The chemical problem at this site, on a LexA family protein from Streptomyces, was how to grip a mixed surface. Two helices and a loop placed hydrophobic side chains next to polar and acidic ones, with glycines leaving stretches of backbone exposed.

Target sequence: MVRSKHDYLTANQQQLLRGIRQWIAEHGEAPTVKELTECGPLNSQSSVHYQLRELEAKGAIVRERYTARGIRLR

Starting nanobody (VHH): QVQLVESGGGLVQAGGSLRLSCAASRRISSLNSMAWFRQAPGKEREFVAKIFIAMAYTTYGDSVKGRFTISRDKGKNTVYLQMDSLKPEDTAVYYCAAREKPSHGTGPEYFDYWGQGTQVTVSS

Modelled complex:
């Protein structure tokens, strides 16, 4: 069985990634950190930033610099 | 300004399943979150499950985690509670609730709109 990058994500990280995918599908653009905070279970922008760094380190997303809507799925 | 109508309650044997529905009077995409609460006689209203509408994030009360699943259908303006492996302790009136603006709270005070409730009775 080929290991996917999602096999090592925590349950919370998998739910965040699915939520980002859902947002992009419905809105045609990435959510901001503020939108992720308001629309999900993490109640601070610092917690959202931490989880996004983890997703990026694990290769699940890429973040464009200097762009509020810079999250890209990989 | 949002009316919520629950349905699907009834009598079920222990170990059985039941699916509750909550229809909203307007688009649920305009709401931050919706939730289910329950209240048994003589007890406080208990948080059951919450869904953040935009991203379908879900959270559950400890007593139902693994047995109940909250979901939503934006096209039908409806939220569901799938209840599996029901126990007599799940007997209660189940209430649908909604929150318009962002909130992470799960107490009843964090919700703006409420349905009238639907009775769920689990016989042993």
């Amino acid at each position: 069985m080929v290991r996917s990058k999602h096999d090592y994500l925590t349950a919370n990280q998998q739910q965040l990634l699915r939520g980002i995918r859902q947002w992009i599908a419905e809105h045609g653009e990435a959510p901001t950190v503020k939108e992720l905070t308001e629309c999900g279970p993490l109640n601070s922008q610092s917690s959202v930033h931490y989880q996004l760094r983890e997703l990026e380190a694990k290769g699940a997303i890429v973040r464009e610099r200097y762009t509020a809507r810079g999250i890209r799925l990989r | 300004q949002v009316q919520l109508v629950e349905s699907g309650g009834g009598l079920v044997q222990a170990g059985g399943s039941l699916r509750l529905s909550c229809a909203a009077s307007r688009r649920i995409s305009s709401l931050n979150s919706m939730a289910w609460f329950r209240q048994a006689p003589g007890k406080e209203r208990e948080f059951v499950a919450k869904i953040f509408i935009a991203m379908a994030y879900t959270t559950y009360g400890d007593s139902v985690k693994g047995r109940f699943t909250i979901s939503r259908d934006k096209g039908k303006n409806t939220v569901y509670l799938q209840m599996d492996s029901l126990k007599p302790e799940d007997t209660a009136v189940y209430y649908c609730a909604a929150r318009e603006k962002p909130s992470h709270g799960t107490g009843p005070e964090y919700f703006d709109y409420w349905g009238q409730g639907t009775q769920v009775t689990v016989s042993s």

Numbering runs sequentially along each chain and follows no antibody scheme. All structures and changes in binding were computed, and none was measured.

At the start, the binder's CDR2 (F52, A54, M55, Y57 and T58) lay across the target's Q15, L16, G19 and W23 on one helix, L36 and C39 on another, and G40 and P41 in the loop. In CDR3, P102 rested against the target's E38 and H104 reached the loop. N32 of CDR1 hydrogen-bonded to the target's E38 backbone, and framework K74 formed a salt bridge with the target's E26. This design was the first baseline.

## Mutant 1: Y57I

Carrying Y57I, the binder was predicted to bind better than the baseline. The CDR2 tyrosine had rested on the target's Q15, L16 and P41, and isoleucine kept all three while adding G40. A compact, branched hydrocarbon probably fitted between helix and loop more snugly than a flat phenol ring. This mutant became the baseline.

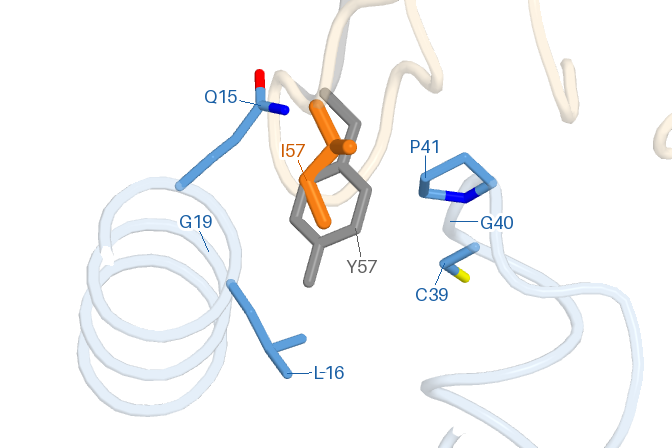
Y57I beside the target's Q15, L16, G40 and P41, with the old side chain gray, the new one orange and target residues blue. Dashes in these pictures mark polar contacts in a single prediction; only those that persist from model to model count as bonds in the text.

## Mutant 2: H104V

H104V appeared to have little effect on predicted binding. The CDR3 histidine had hydrogen-bonded to the target backbone at T37, G40 and L42 and lain against T37, P41, L42 and N43. Valine kept only the packing with P41 and N43, and a few contacts shifted elsewhere. Those hydrogen bonds may have done little more than repay the cost of shedding water. H104 was retained.

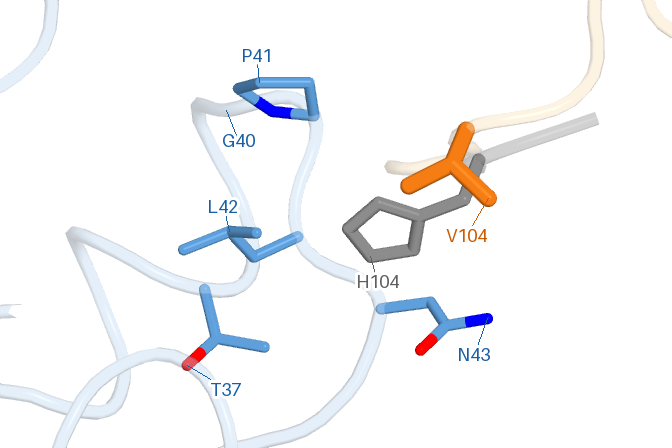
H104V beside the target's T37, G40, P41, L42 and N43.

## Mutant 3: M55F

The M55F mutation compromised predicted affinity. In the baseline, this CDR2 methionine sat among the target's G19, W23, P31, L36 and C39. Phenylalanine touched all of these plus E35, so the loss was not for want of neighbours. A rigid ring may have crowded a pocket that a flexible chain could adapt to. The mutation was dropped.

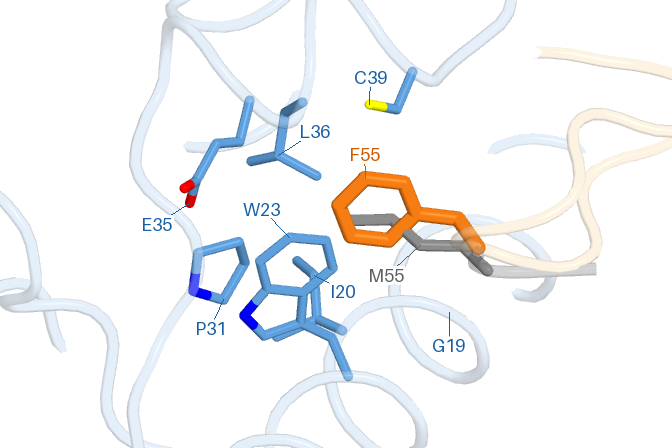
M55F among the target's G19, W23, P31, E35, L36 and C39.

## Mutant 4: N32K

With N32K in CDR1, the computed result was a loss of binding. Asparagine's hydrogen bond to the target's E38 backbone disappeared, and lysine only grazed E38 and C39. Although the binder's R72 gained a salt bridge with the target's E26, several packing contacts were lost elsewhere. The short amide apparently served better than a long cation, even beside a glutamate. N32 stayed.

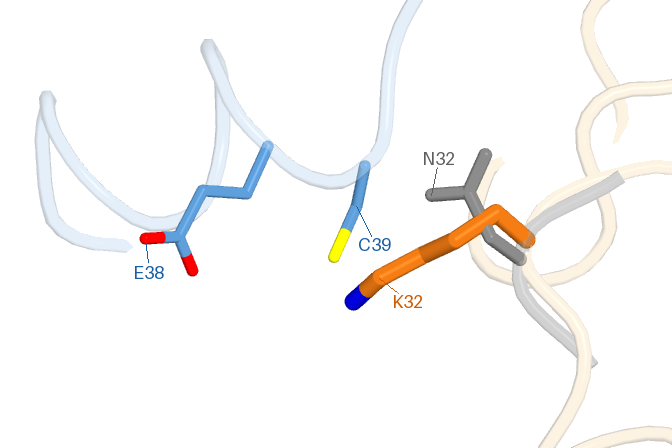
N32K beside the target's E38 and C39.

## Mutant 5: F52I

The F52I variant was predicted to bind worse and was dropped. The CDR2 phenylalanine had covered the target's C39, G40 and P41, whereas isoleucine reached only C39. The binder's T58 also lost a hydrogen bond to the target's Q15, while the R72 salt bridge appeared again. A broad aromatic face seemed well suited to lying over glycine backbone and a proline ring.

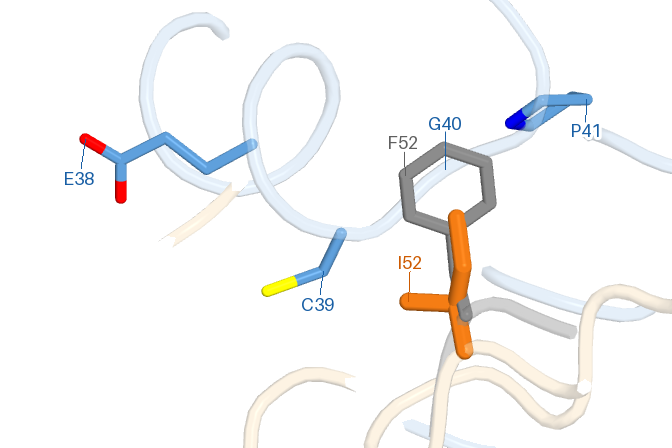
F52I beside the target's C39, G40 and P41.

## Mutant 6: M55L

My reading of the prediction was that M55L strengthened binding. Leucine kept methionine's contacts with the target's G19, W23, L36 and C39 but no longer reached P31. With fewer rotatable bonds, it may have filled this hydrophobic pocket at a smaller entropic cost, and without the width of a ring. The mutation joined Y57I in the baseline.

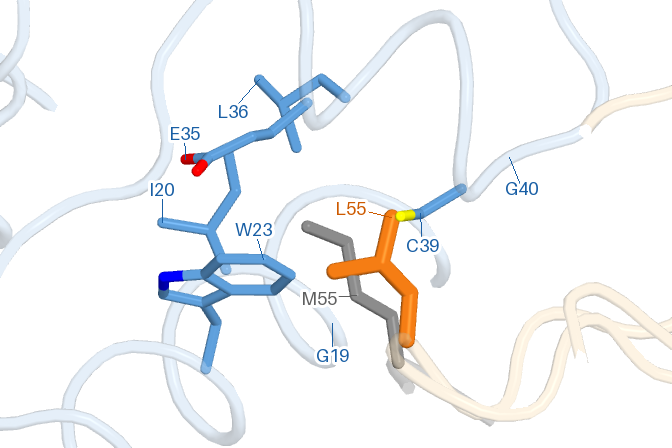
M55L among the target's G19, W23, L36 and C39.

## Mutant 7: I57N

Carrying I57N, the binder was expected to bind far worse than the baseline. Asparagine still touched the target's Q15 and P41 and added a hydrogen bond to the Q15 backbone, but it lost isoleucine's contact with L16. The new bond was evidently a poor trade for nonpolar packing, perhaps because an amide is costly to bury. I57 stayed.

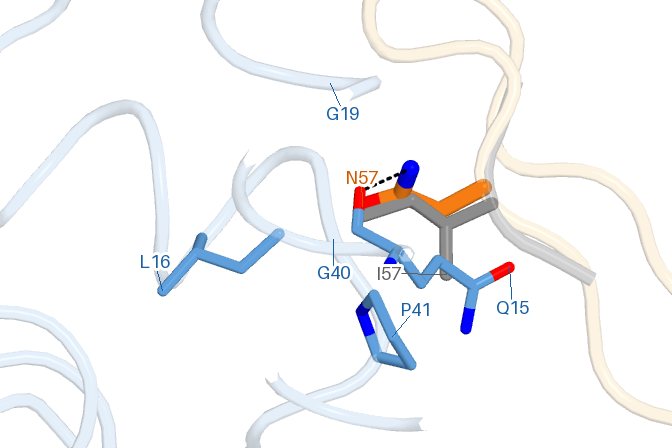
I57N beside the target's Q15, L16 and P41.

## Mutant 8: L55W

L55W appeared to impair predicted binding severely. Leucine had nestled against the target's G19, W23, L36 and C39, but the tryptophan mutant could not be placed reliably, so its contacts were unknown. Given the earlier result with phenylalanine, the larger indole probably exceeded the available space. It was discarded.

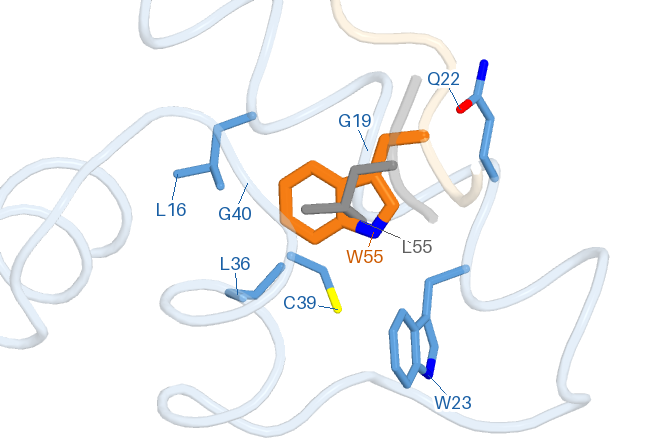
L55W with the target's G19, W23, L36 and C39.

## Mutant 9: L55R

The L55R mutation sharply compromised computed affinity. No trustworthy model of the complex emerged. Arginine would have brought a long, charged side chain into leucine's nonpolar surroundings, and the target's nearby E35 apparently offered no rescue. The baseline kept L55.

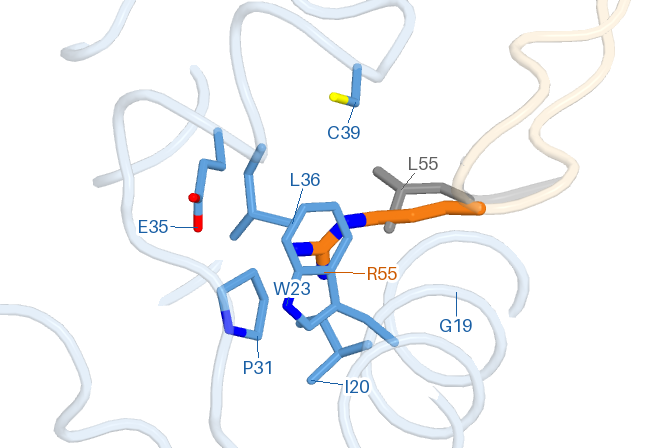
L55R laid onto the earlier design's pose, among the target's G19, W23, E35, L36 and C39.

## Mutant 10: T58V

With T58V in CDR2, the modelled result was essentially no change in binding. Threonine had hydrogen-bonded to the target's Q15 through both its backbone and its side chain. Valine, similar in shape but lacking the hydroxyl, kept only the backbone bond. The hydroxyl therefore seemed dispensable, but with nothing gained, T58 remained.

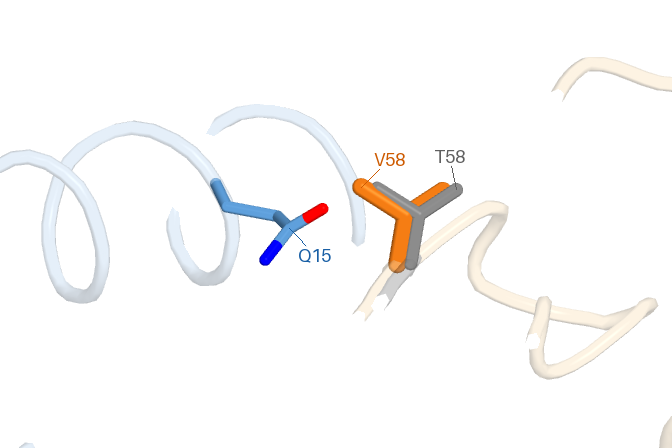
T58V beside the target's Q15.

## Mutant 11: A56N

The A56N variant was predicted to bind better and was kept. Both alanine and asparagine at this CDR2 position merely brushed the target's Q15 and Q22, so the contacts did not explain the gain. An effect on the shape of the binder's loop was possible but untested. The baseline now carried Y57I, M55L and A56N.

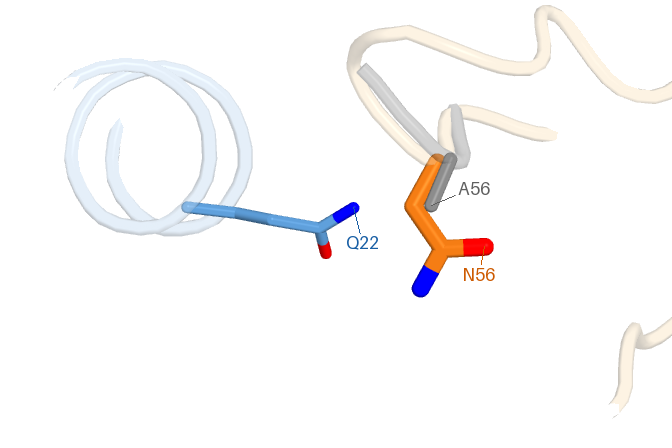
A56N near the target's Q22.

## Mutant 12: I57L

I took the prediction to mean that I57L weakened binding. Leucine held on to the target's Q15 and P41 but exchanged L16 for G19. Since the two side chains are isomers, the position of the branch probably mattered more than size or hydrophobicity. Tyrosine had also touched L16, so that contact alone could not account for isoleucine's advantage. The mutation was not kept.

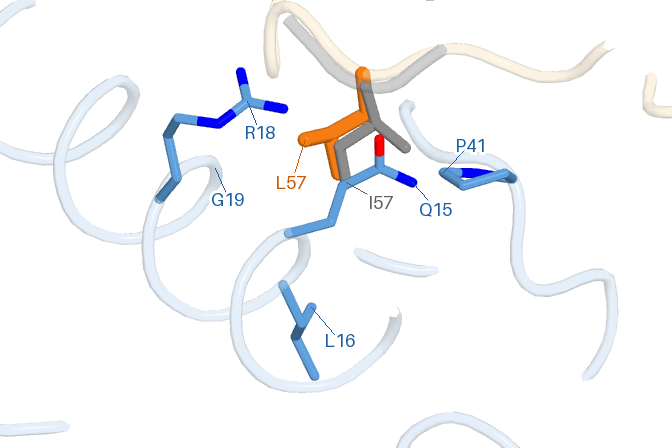
I57L beside the target's Q15, L16, G19 and P41.

## Mutant 13: L55F

Carrying L55F, the binder was predicted to bind worse than the baseline. Phenylalanine added the target's P31 and E35 to leucine's contacts with G19, W23, L36 and C39. It had now trailed both methionine and leucine despite touching more of the target, which again suggested a poor fit for the ring. Leucine stayed.

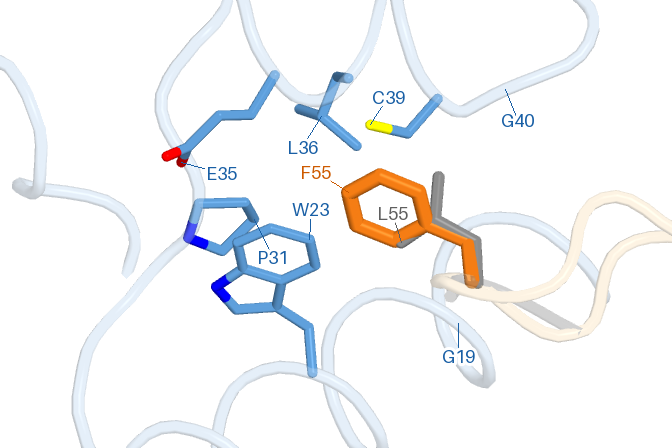
L55F among the target's G19, W23, P31, E35, L36 and C39.

## Mutant 14: L55H

L55H appeared to impair computed binding drastically. The mutant had no dependable bound arrangement to compare with leucine's. Histidine is smaller than phenylalanine yet fared worse, so bulk was unlikely to be the whole story. Its polar nitrogens probably suited the hydrophobic pocket poorly, and it was discarded.

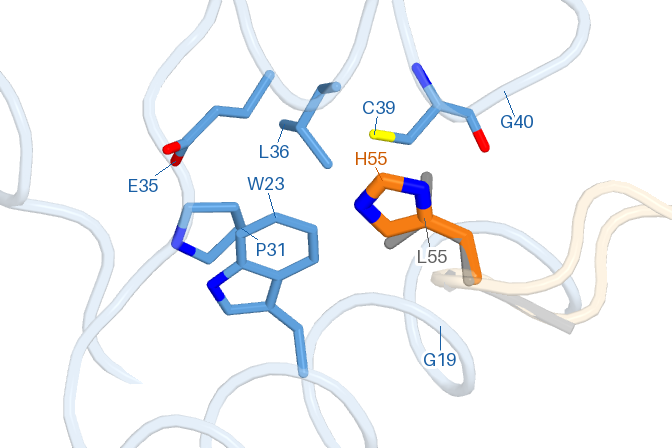
L55H laid onto the earlier design's pose, among the target's G19, W23, L36 and C39.

## Mutant 15: F52M

The F52M mutation greatly reduced predicted affinity. Phenylalanine's cover over the target's C39, G40 and P41 gave way to a complex too uncertain to interpret. Together with the isoleucine result, this suggested that hydrophobicity was not enough here and that the flat, rigid ring mattered. F52 was retained.

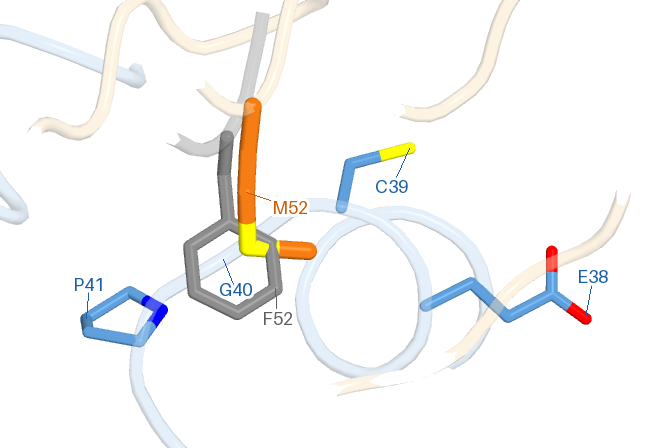
F52M with the target's C39, G40 and P41.

## Mutant 16: I57G

With I57G, the expected result was a large loss of binding. Glycine gave up isoleucine's contact with the target's L16 and only skimmed Q15 and P41. Removing the side chain probably left a gap at the interface and may also have loosened CDR2. The baseline was unchanged.

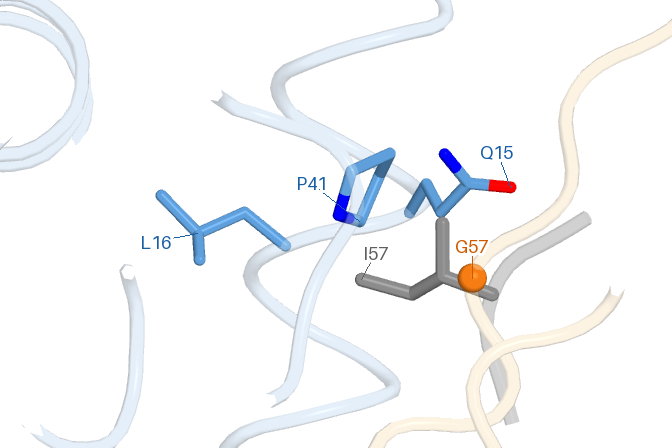
I57G beside the target's Q15, L16 and P41.

## The resulting design

The best design carried M55L, A56N and Y57I, all in CDR2. It was predicted to bind far better than the starting nanobody, with a confidently modelled interface.

Final sequence: QVQLVESGGGLVQAGGSLRLSCAASRRISSLNSMAWFRQAPGKEREFVAKIFIALNITTYGDSVKGRFTISRDKGKNTVYLQMDSLKPEDTAVYYCAAREKPSHGTGPEYFDYWGQGTQVTVSS

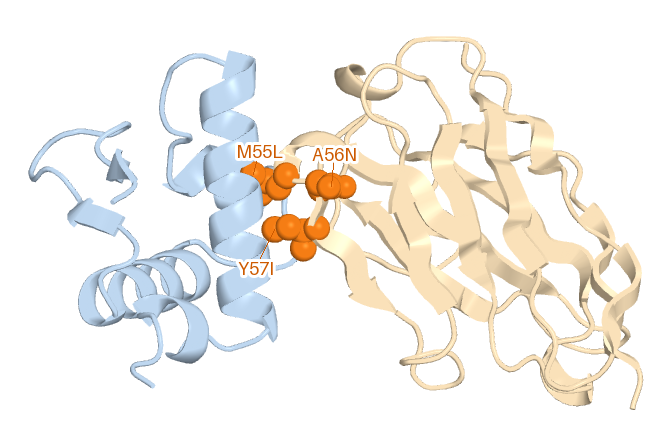
The whole final complex, with the target pale blue, the binder pale orange and the side chains that differ from the start as orange spheres.

## What the target wanted

The predictions favored closely fitted hydrophobic side chains at three CDR2 positions. Binder position 52 did best with phenylalanine spread over the target's C39, G40 and P41. Position 55 preferred leucine in the pocket formed by the target's G19, W23, L36 and C39. Position 57 preferred isoleucine against the target's Q15, L16 and P41.

Around this core, the predictions favored asparagine at binder position 32, bonded to the target's E38 backbone, and at position 56, for reasons that stayed unclear. Valine was tolerated at positions 58 and 104 despite lost hydrogen bonds. The binder's A54 and P102 also packed against the target but were never varied.

The changes to avoid, according to the predictions, were rings or a positive charge at binder position 55, isoleucine or methionine at 52, and lysine at 32. At 57, asparagine and glycine were especially costly, and even leucine fell short. Throughout, fit and nonpolar character in the core seemed to matter more than adding contacts or hydrogen bonds.